Student: A phenylalanine on a helix of the target, a PDZ domain-containing protein, meets several side chains of this nanobody. How do swaps in the nanobody change the fit there and across the site?

The target sequence: MPQNVILPGPAPWGFRLSGGIDFNQPLIITRITPGSKASTANLCPGDVIVAINGLSTENMTHNDAQERIKAAAHQLSLRIERYVNISLHTCKPTSPTPHQAIVPGTHPQEQD

The starting binder: QGQLVESGGGLVQPGGSLRLSCADAGSIDTDDIMGWYRQAPGKERELVARIDFFGYAKYADFVKGRFTISRDNAKSTLYLQMNSLKPEDTAMYYCAKEGDDLEDEEGTYWGQGTRVTVSA

Predicted structure:
Amino acid sequence: MPQNVILPGPAPWGFRLSGGIDFNQPLIITRITPGSKASTANLCPGDVIVAINGLSTENMTHNDAQERIKAAAHQLSLRIERYVNISLHTCKPTSPTPHQAIVPGTHPQEQD
Amino acid sequence: QGQLVESGGGLVQPGGSLRLSCADAGSIDTDDIMGWYRQAPGKERELVARIDFFGYAKYADFVKGRFTISRDNAKSTLYLQMNSLKPEDTAMYYCAKEGDDLEDEEGTYWGQGTRVTVSA
Repeated sequence: MPQNVILPGPAPWGFRLSGGIDFNQPLIITRITPGSKASTANLCPGDVIVAINGLSTENMTHNDAQERIKAAAHQLSLRIERYVNISLHTCKPTSPTPHQAIVPGTHPQEQD
Repeated sequence: QGQLVESGGGLVQPGGSLRLSCADAGSIDTDDIMGWYRQAPGKERELVARIDFFGYAKYADFVKGRFTISRDNAKSTLYLQMNSLKPEDTAMYYCAKEGDDLEDEEGTYWGQGTRVTVSA
């Protein structure tokens, strides 16, 4: 289930990105800065950003996404999805991917 | 903060191979995007390859099929395997951490470079 997250402006937001269409990969949050707006808003490493301020990310390069996020002055609105097979963290997944459900005998260790 | 240290450059004959390494000795943080760039004398620095946090890569058109970028996040090390080297590959090769402004960090961090010379 996708989640909508709103961060009040101004930057900095407190997260890092990987991926983009130029890598043939989704945009994925890889790190959350402790104590940041992203941390307070419960963004987590492994979250997939599927829209930025209402614009779908499916055709964004890495740099396009950075530019759009940096251009957000008064607030940043993100639509995110959590998948267990790309989780880097302890946040609850919103949906599994099909291929994650067939990985027997290996489970990500939950960590605090 | 990190220090990028490139190694593995040298003199090689055309058609030869080199493997470049880049270690981030001063940081426990792994950047999301890393890359290799090169600069020949009198030319602008140009992209060779970029790699995302998960190991997916994008190559400049001129190196496609000859070079392979890879990373080992546990060792904070970036690699460039260069095969079928040509004289026009002669350049200073730089490792880069392409931080983003989202973390309120400075932009790209560069190493000091390692020299690659392809000559008979």

Tutor: That residue is target Phe23, numbering each chain sequentially rather than by an antibody scheme. The structures, and every verdict on whether binding rises, falls or holds, are computed rather than measured.

Student: Take binder aspartate 52 to asparagine and glutamate 103 to methionine. Asp52 rests against target Phe23; Glu103 lies along target Gly14, Phe15 and Arg16, hydrogen bonding to Thr33 and the Phe15 backbone.

Tutor: This variant ranks lower, so the starting design remains the reference, our best so far. No reliable pose emerges. Losing Glu103's hydrogen bonds may contribute.

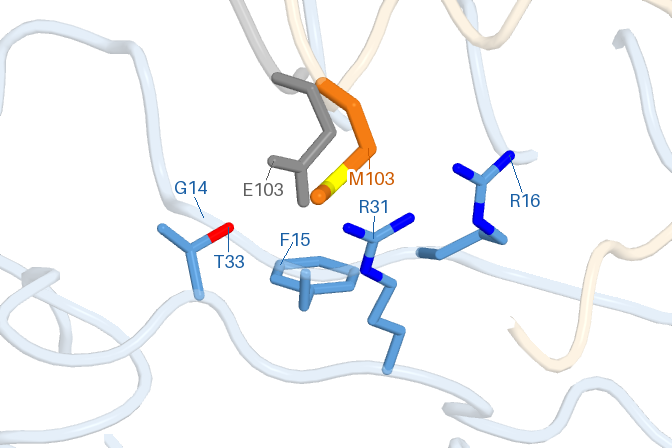
Glutamate 103 to methionine near target Phe15, Arg16 and Thr33, with the old side chain gray, the new orange and target residues blue. Throughout, dashed lines are the polar contacts of just the one model drawn; the text goes by what most predictions agree on, which may be fewer bonds.

Student: What about aspartate 29 to phenylalanine, aspartate 52 to asparagine and leucine 102 to aspartate? Asp29 forms a salt bridge with target Arg31, Asp52 touches target Phe23, and Leu102 sits among target Phe15, Leu17, Ile69 and Lys70.

Tutor: Predicted affinity decreases sharply, and the binder's placement is uncertain. A lost salt bridge, or leaving that greasy patch without a replacement partner, could be responsible.

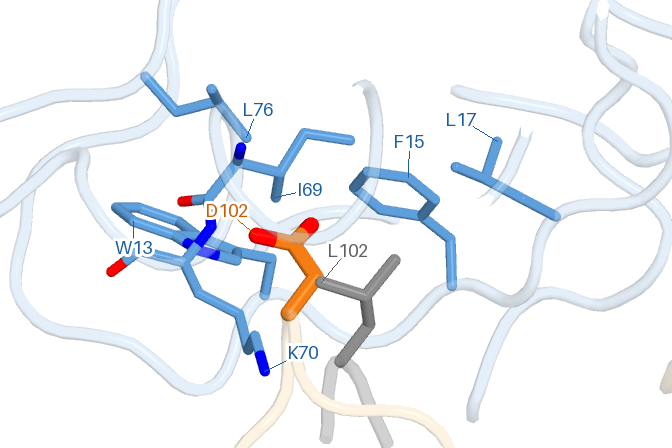
Leucine 102 to aspartate, overlaid on the reference pose, near target Phe15, Leu17 and Ile69.

Student: And aspartate 52 to serine, tyrosine 56 to glutamine and leucine 102 to valine? The originals touch target Phe23, Gln25 and that greasy patch, respectively.

Tutor: They are predicted to impair binding greatly, with no dependable pose. All three side chains shrink, perhaps loosening the fit.

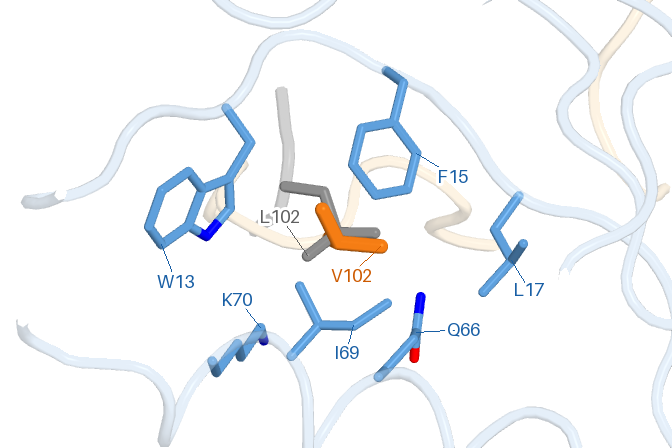
Leucine 102 to valine beside target Phe15, Leu17 and Ile69.

Student: Consider lysine 58 to asparagine, leucine 102 to aspartate and glutamate 103 to methionine. Lys58 grazes target Asp22 and Phe23, Leu102 covers the greasy patch, and Glu103 hydrogen bonds to target Phe15 and Thr33.

Tutor: This variant ranks far higher and becomes the reference. The pose shifts, and two CDR3 positions trade roles. Met103 takes the hydrophobic work, against target Trp13, Phe15, Leu17 and Ile69, while Asp102 makes backbone hydrogen bonds with target Trp13 and Gly14 and also bonds to Thr33. Asn58 bonds to the target's Asp22 backbone and touches Phe23. Binder Asp100 gains a salt bridge to target Lys70, while binder Glu105 loses its bridge to target Arg16.

Both CDR3 swaps appear separately in lower-ranking variants, so they may need each other, although their companion swaps differ too.

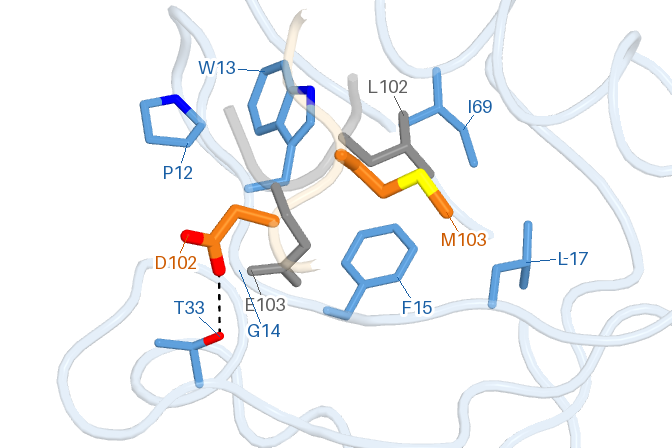
Leucine 102 to aspartate and glutamate 103 to methionine near target Trp13, Phe15 and Thr33, with the old binder overlaid on the new pose.

Student: What of aspartate 29 to asparagine, phenylalanine 53 to asparagine and tyrosine 56 to phenylalanine? Asp29 pairs with target Arg31. Phe53 touches target Thr30 and Leu88, with a backbone hydrogen bond to Ser18, and Tyr56 meets target Gln25.

Tutor: Predicted affinity decreases steeply. Without a trustworthy pose, I can only suspect the lost charge at 29 or ring at 53.

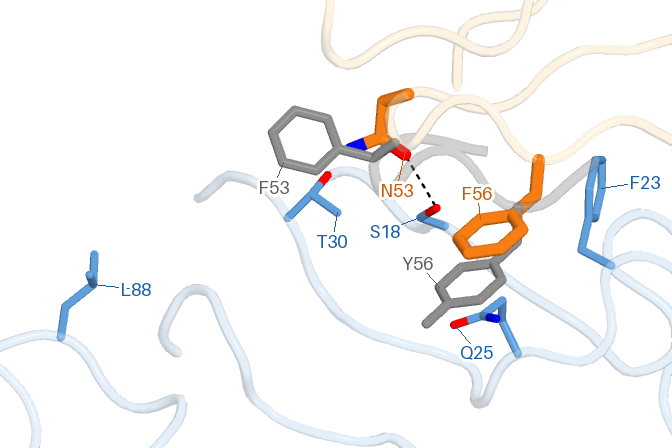
Phenylalanine 53 to asparagine and tyrosine 56 to phenylalanine near target Ser18, Gln25 and Thr30.

Student: How about aspartate 52 to asparagine with phenylalanine 54 to isoleucine? Asp52 now hydrogen bonds to target Ser18 beside Phe23, and Phe54 covers target Ser18, Ile28, Thr30 and Leu88.

Tutor: The pair ranks far lower and has no convincing placement. Branched isoleucine may cover that surface less well than a flat ring, but either swap could be responsible.

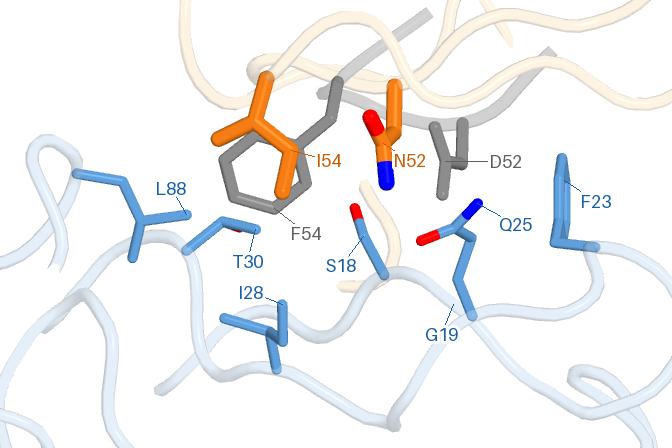
Aspartate 52 to asparagine and phenylalanine 54 to isoleucine near target Ser18, Phe23 and Ile28.

Student: Suppose we take aspartate 29 to phenylalanine, aspartate 102 to leucine and methionine 103 to proline. Asp29 pairs with target Arg31, Asp102 bonds to target Trp13, Gly14 and Thr33, and Met103 covers the greasy patch.

Tutor: That is predicted to impair binding severely. In a shifted pose, Leu102 reaches target Leu17, Gln66 and Ile69, and Pro103 meets target Ala11, Trp13 and Lys70. Phe29 finds no lasting partner. The new packing probably cannot repay the lost hydrogen bonds and the salt bridges of binder Asp29 and Asp100.

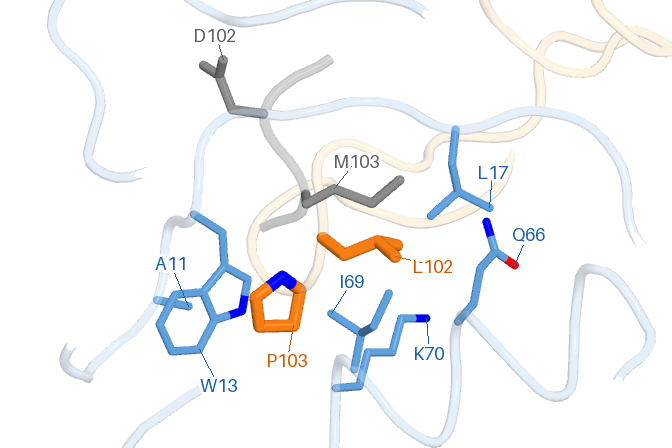
Aspartate 102 to leucine and methionine 103 to proline near target Trp13, Leu17 and Ile69, with the old binder overlaid on the new pose.

Student: And isoleucine 33 to leucine with aspartate 52 to asparagine? Both originals touch target Phe23; Ile33 also meets target His62, and Asp52 target Ser18.

Tutor: This variant ranks much lower, its pose unresolved. Even conservative swaps may disturb the fit around target Phe23.

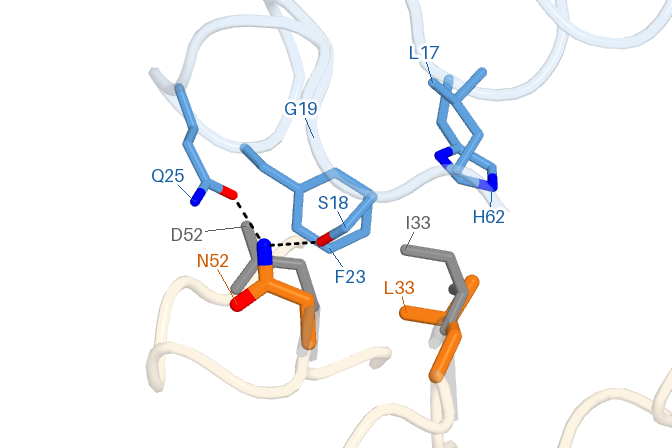
Isoleucine 33 to leucine and aspartate 52 to asparagine near target Ser18, Phe23 and His62.

Student: What happens with binder threonine 30 to tyrosine, tyrosine 56 to serine and glycine 99 to histidine? That threonine has no stable contact, Tyr56 touches target Gln25, and Gly99 brushes target Gln66.

Tutor: Predicted affinity decreases greatly. The binder moves, with Ser56 hydrogen bonding to target Gln25, His99 to target Arg16, and Tyr30 unengaged. Target Lys70 gains a salt bridge from binder Glu106 but loses packing from binder Asp100. These contacts don't explain the drop.

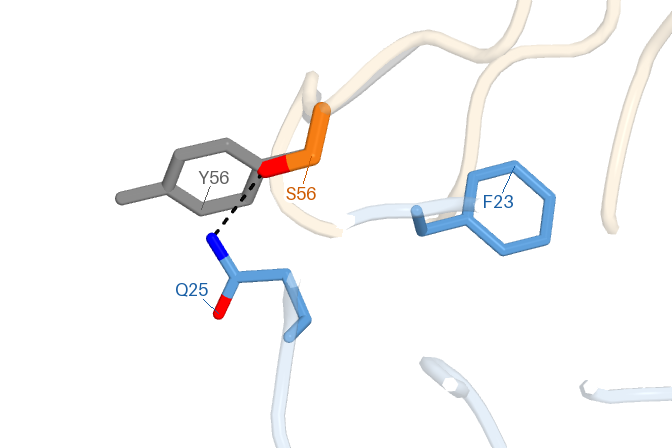
Tyrosine 56 to serine beside target Phe23 and Gln25.

Student: Take phenylalanine 54 to isoleucine and aspartate 104 to glycine. Phe54 covers the surface around target Ile28; Asp104 touches target Pro12 and makes a backbone hydrogen bond to Lys70.

Tutor: Together they rank far lower, without a reliable pose. Lost aromatic packing or a floppier CDR3 might be why.

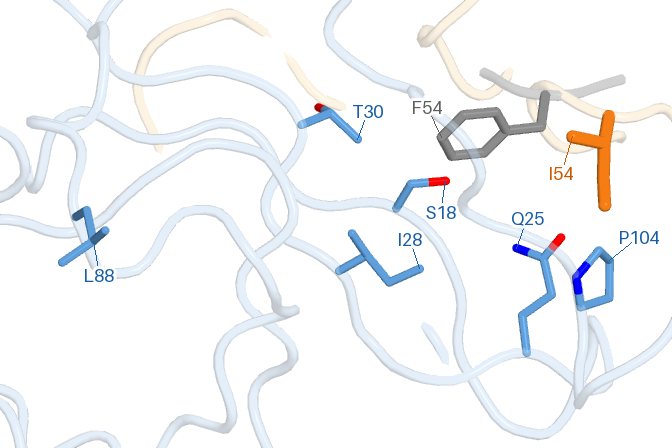
Phenylalanine 54 to isoleucine near target Ile28, Thr30 and Leu88.

Student: What about aspartate 52 to phenylalanine and glutamate 98 to histidine? Asp52 contacts target Ser18 and Phe23, while Glu98 scarcely reaches target Gln66.

Tutor: They are predicted to impair binding heavily. The placement is uncertain, but a bulky ring could crowd the space beside target Phe23.

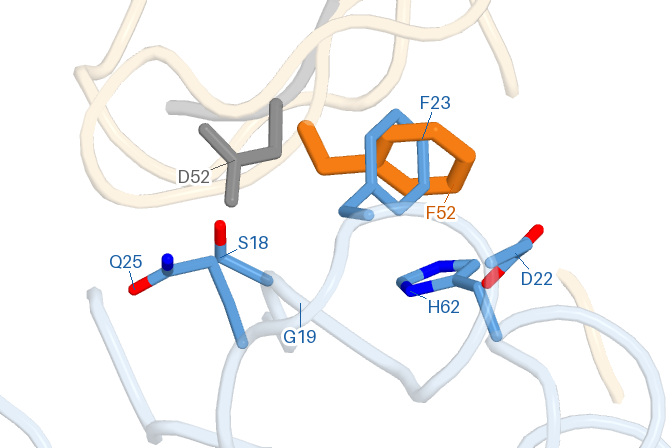
Aspartate 52 to phenylalanine, overlaid on the reference pose, near target Ser18 and Phe23.

Student: And aspartate 29 to glutamate, aspartate 32 to glycine and asparagine 58 to arginine? Asp29 pairs with target Arg31, Asp32 leans on target Arg16, and Asn58 bonds to the target's Asp22 backbone and touches Phe23.

Tutor: The variant ranks far lower. In the altered pose Glu29 keeps the salt bridge, but Gly32 hardly reaches target Arg16, and Arg58 touches target Asp22 without the hydrogen bond. Either loss may matter.

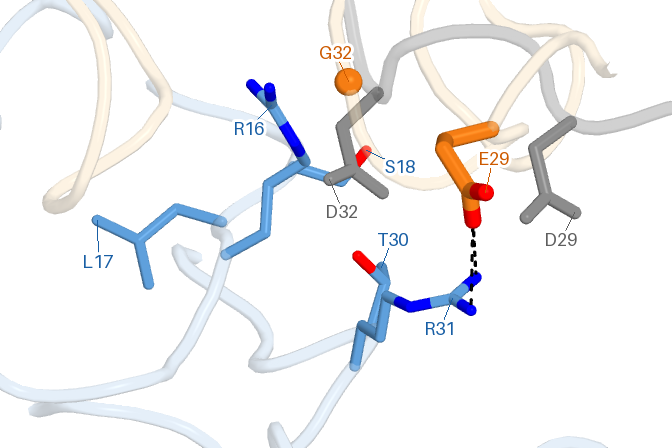
Aspartate 29 to glutamate and aspartate 32 to glycine near target Arg16 and Arg31.

Student: Consider aspartate 32 to asparagine and tyrosine 56 to glycine. The originals lie against target Arg16 and Gln25, respectively.

Tutor: Predicted affinity increases, making this the reference. Both new residues only skim the target, but the pose shifts and binder Asp31 gains a hydrogen bond to target Thr30 and packing against Thr30 and Arg31. Binder Asn58 leaves target Phe23, and binder Asp100 leaves target Lys70. Removing the tyrosine may let the binder settle differently, though neither swap is tested alone.

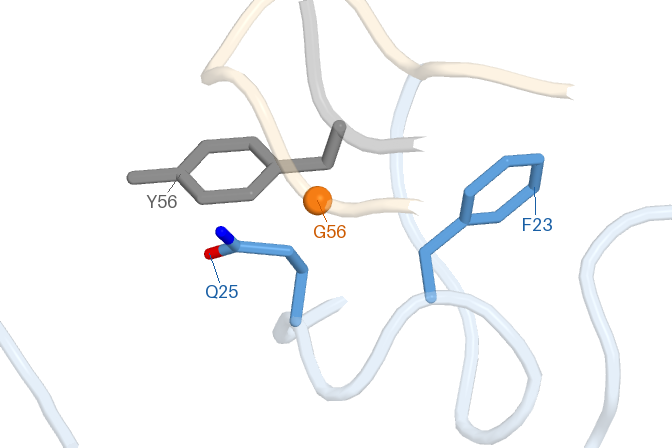
Tyrosine 56 to glycine beside target Phe23 and Gln25.

Student: What of aspartate 52 to asparagine with alanine 57 to threonine? Asp52 rests on target Phe23, and Ala57 grazes target Asp22 and Phe23.

Tutor: The pair ranks much lower. Asn52 keeps its contact and hydrogen bonds to target Ser18 and Gln25, while Thr57 stays peripheral. However, binder Phe53 loses its hold on target Ser18 and Thr30, and binder Asn58 its bond to target Asp22. The new bonds may come at the expense of more useful ones.

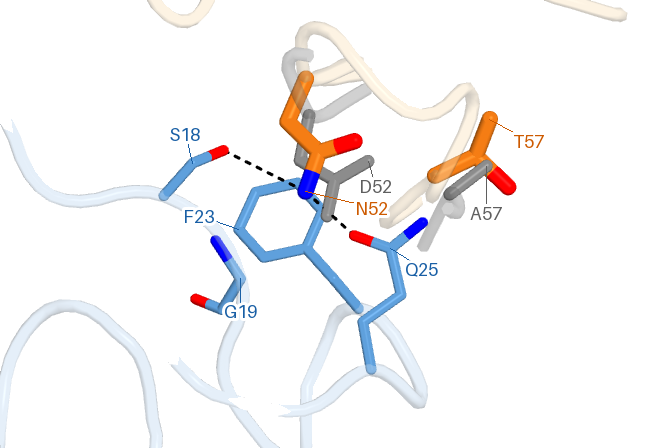
Aspartate 52 to asparagine and alanine 57 to threonine near target Ser18, Phe23 and Gln25.

Student: And aspartate 52 to asparagine and alanine 57 to threonine, both by target Phe23, plus aspartate 104 to glycine? Asp104 now has no lasting contact.

Tutor: Predicted affinity again decreases sharply. Asn52 makes the same bonds, with the same losses nearby, and Gly104 is unengaged. Binder Asn58 adds packing against target Asp22 and Phe23, apparently too little to compensate.

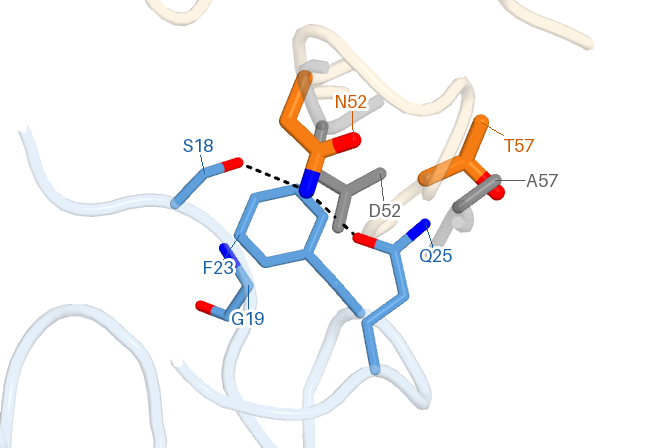
Aspartate 52 to asparagine and alanine 57 to threonine beside target Ser18, Gly19, Phe23 and Gln25.

Student: How about phenylalanine 54 to isoleucine and glutamate 106 to serine? Phe54 spans target Ser18, Ile28, Thr30, Leu88 and His107; Glu106 has no regular partner.

Tutor: This is predicted to impair binding. Ile54 reaches only target Gln25 and Leu88, and Ser106 stays free, although binder Asn58 regains target Phe23. Reduced coverage at 54 is the likelier cause, consistent with the other variants carrying isoleucine there.

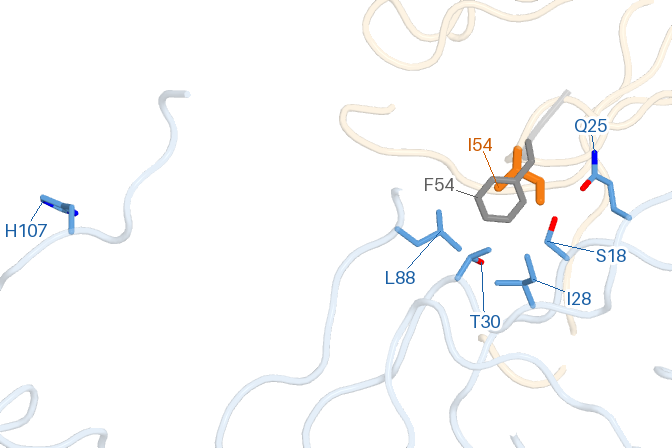
Phenylalanine 54 to isoleucine near target Gln25, Ile28, Leu88 and His107.

Student: Take binder threonine 30 to tryptophan, arginine 50 to tyrosine and glycine 56 to methionine. The threonine brushes target Arg31, Arg50 forms a salt bridge with target Asp22 and touches Phe23, and Gly56 skims target Phe23 and Gln25.

Tutor: It ranks far lower, and no clear pose forms. Losing the salt bridge is a plausible cause, as is the added bulk.

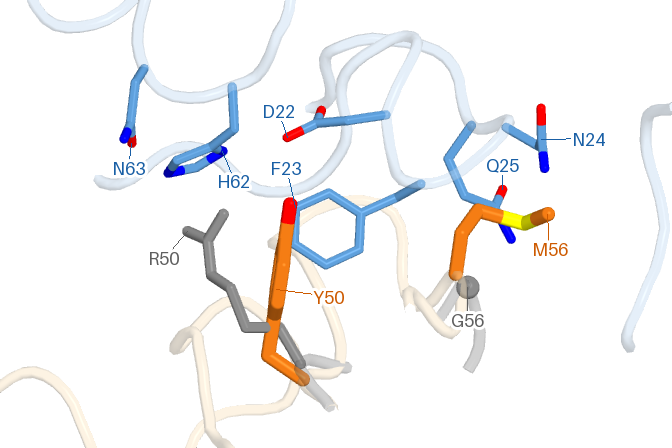
Arginine 50 to tyrosine and glycine 56 to methionine, overlaid on the reference pose, near target Asp22, Phe23 and Gln25.

Student: Which design ranks highest overall?

Tutor: The one carrying aspartate 32 to asparagine, tyrosine 56 to glycine, lysine 58 to asparagine, leucine 102 to aspartate and glutamate 103 to methionine. It ranks far above the start, with a confidently predicted interface.

Its sequence: QGQLVESGGGLVQPGGSLRLSCADAGSIDTDNIMGWYRQAPGKERELVARIDFFGGANYADFVKGRFTISRDNAKSTLYLQMNSLKPEDTAMYYCAKEGDDDMDEEGTYWGQGTRVTVSA

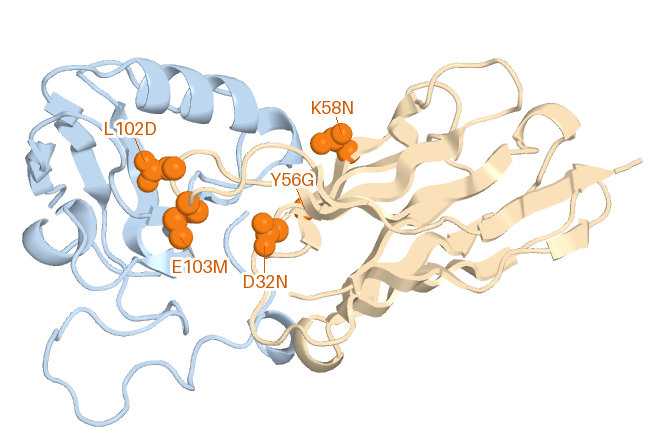
The whole final complex, with the target pale blue, the binder pale orange and side chains that differ from the start as orange spheres.

Student: So what does this target want from a binder?

Tutor: The predictions favor surrounding target Phe23 with binder Ile33, Arg50 and Asp52, while Arg50 and Asn58 hold target Asp22 by its charge and backbone. They favor aromatic rings at binder 53 and 54, over the target strands bearing Ser18, Ile28 and Thr30. Acidic binder residues meet the target's positive charges: Asp31 with Arg16 and Arg31, Asp101 with Lys70, and Glu105 with Arg16.

In CDR3, aspartate at 102 and methionine at 103 are favored together. In the best design, Asp102 hydrogen bonds to the target backbone from Trp13 to Phe15, and Met103 lies against target Gly14, Phe15, Arg16 and Arg31. Binder Gly56 is favored alongside Asn32.

The predictions argue against replacing binder Asp52, removing either ring or giving up Arg50, though each warning rests on combined swaps. They also suggest judging any new hydrogen bond against what its neighbors lose.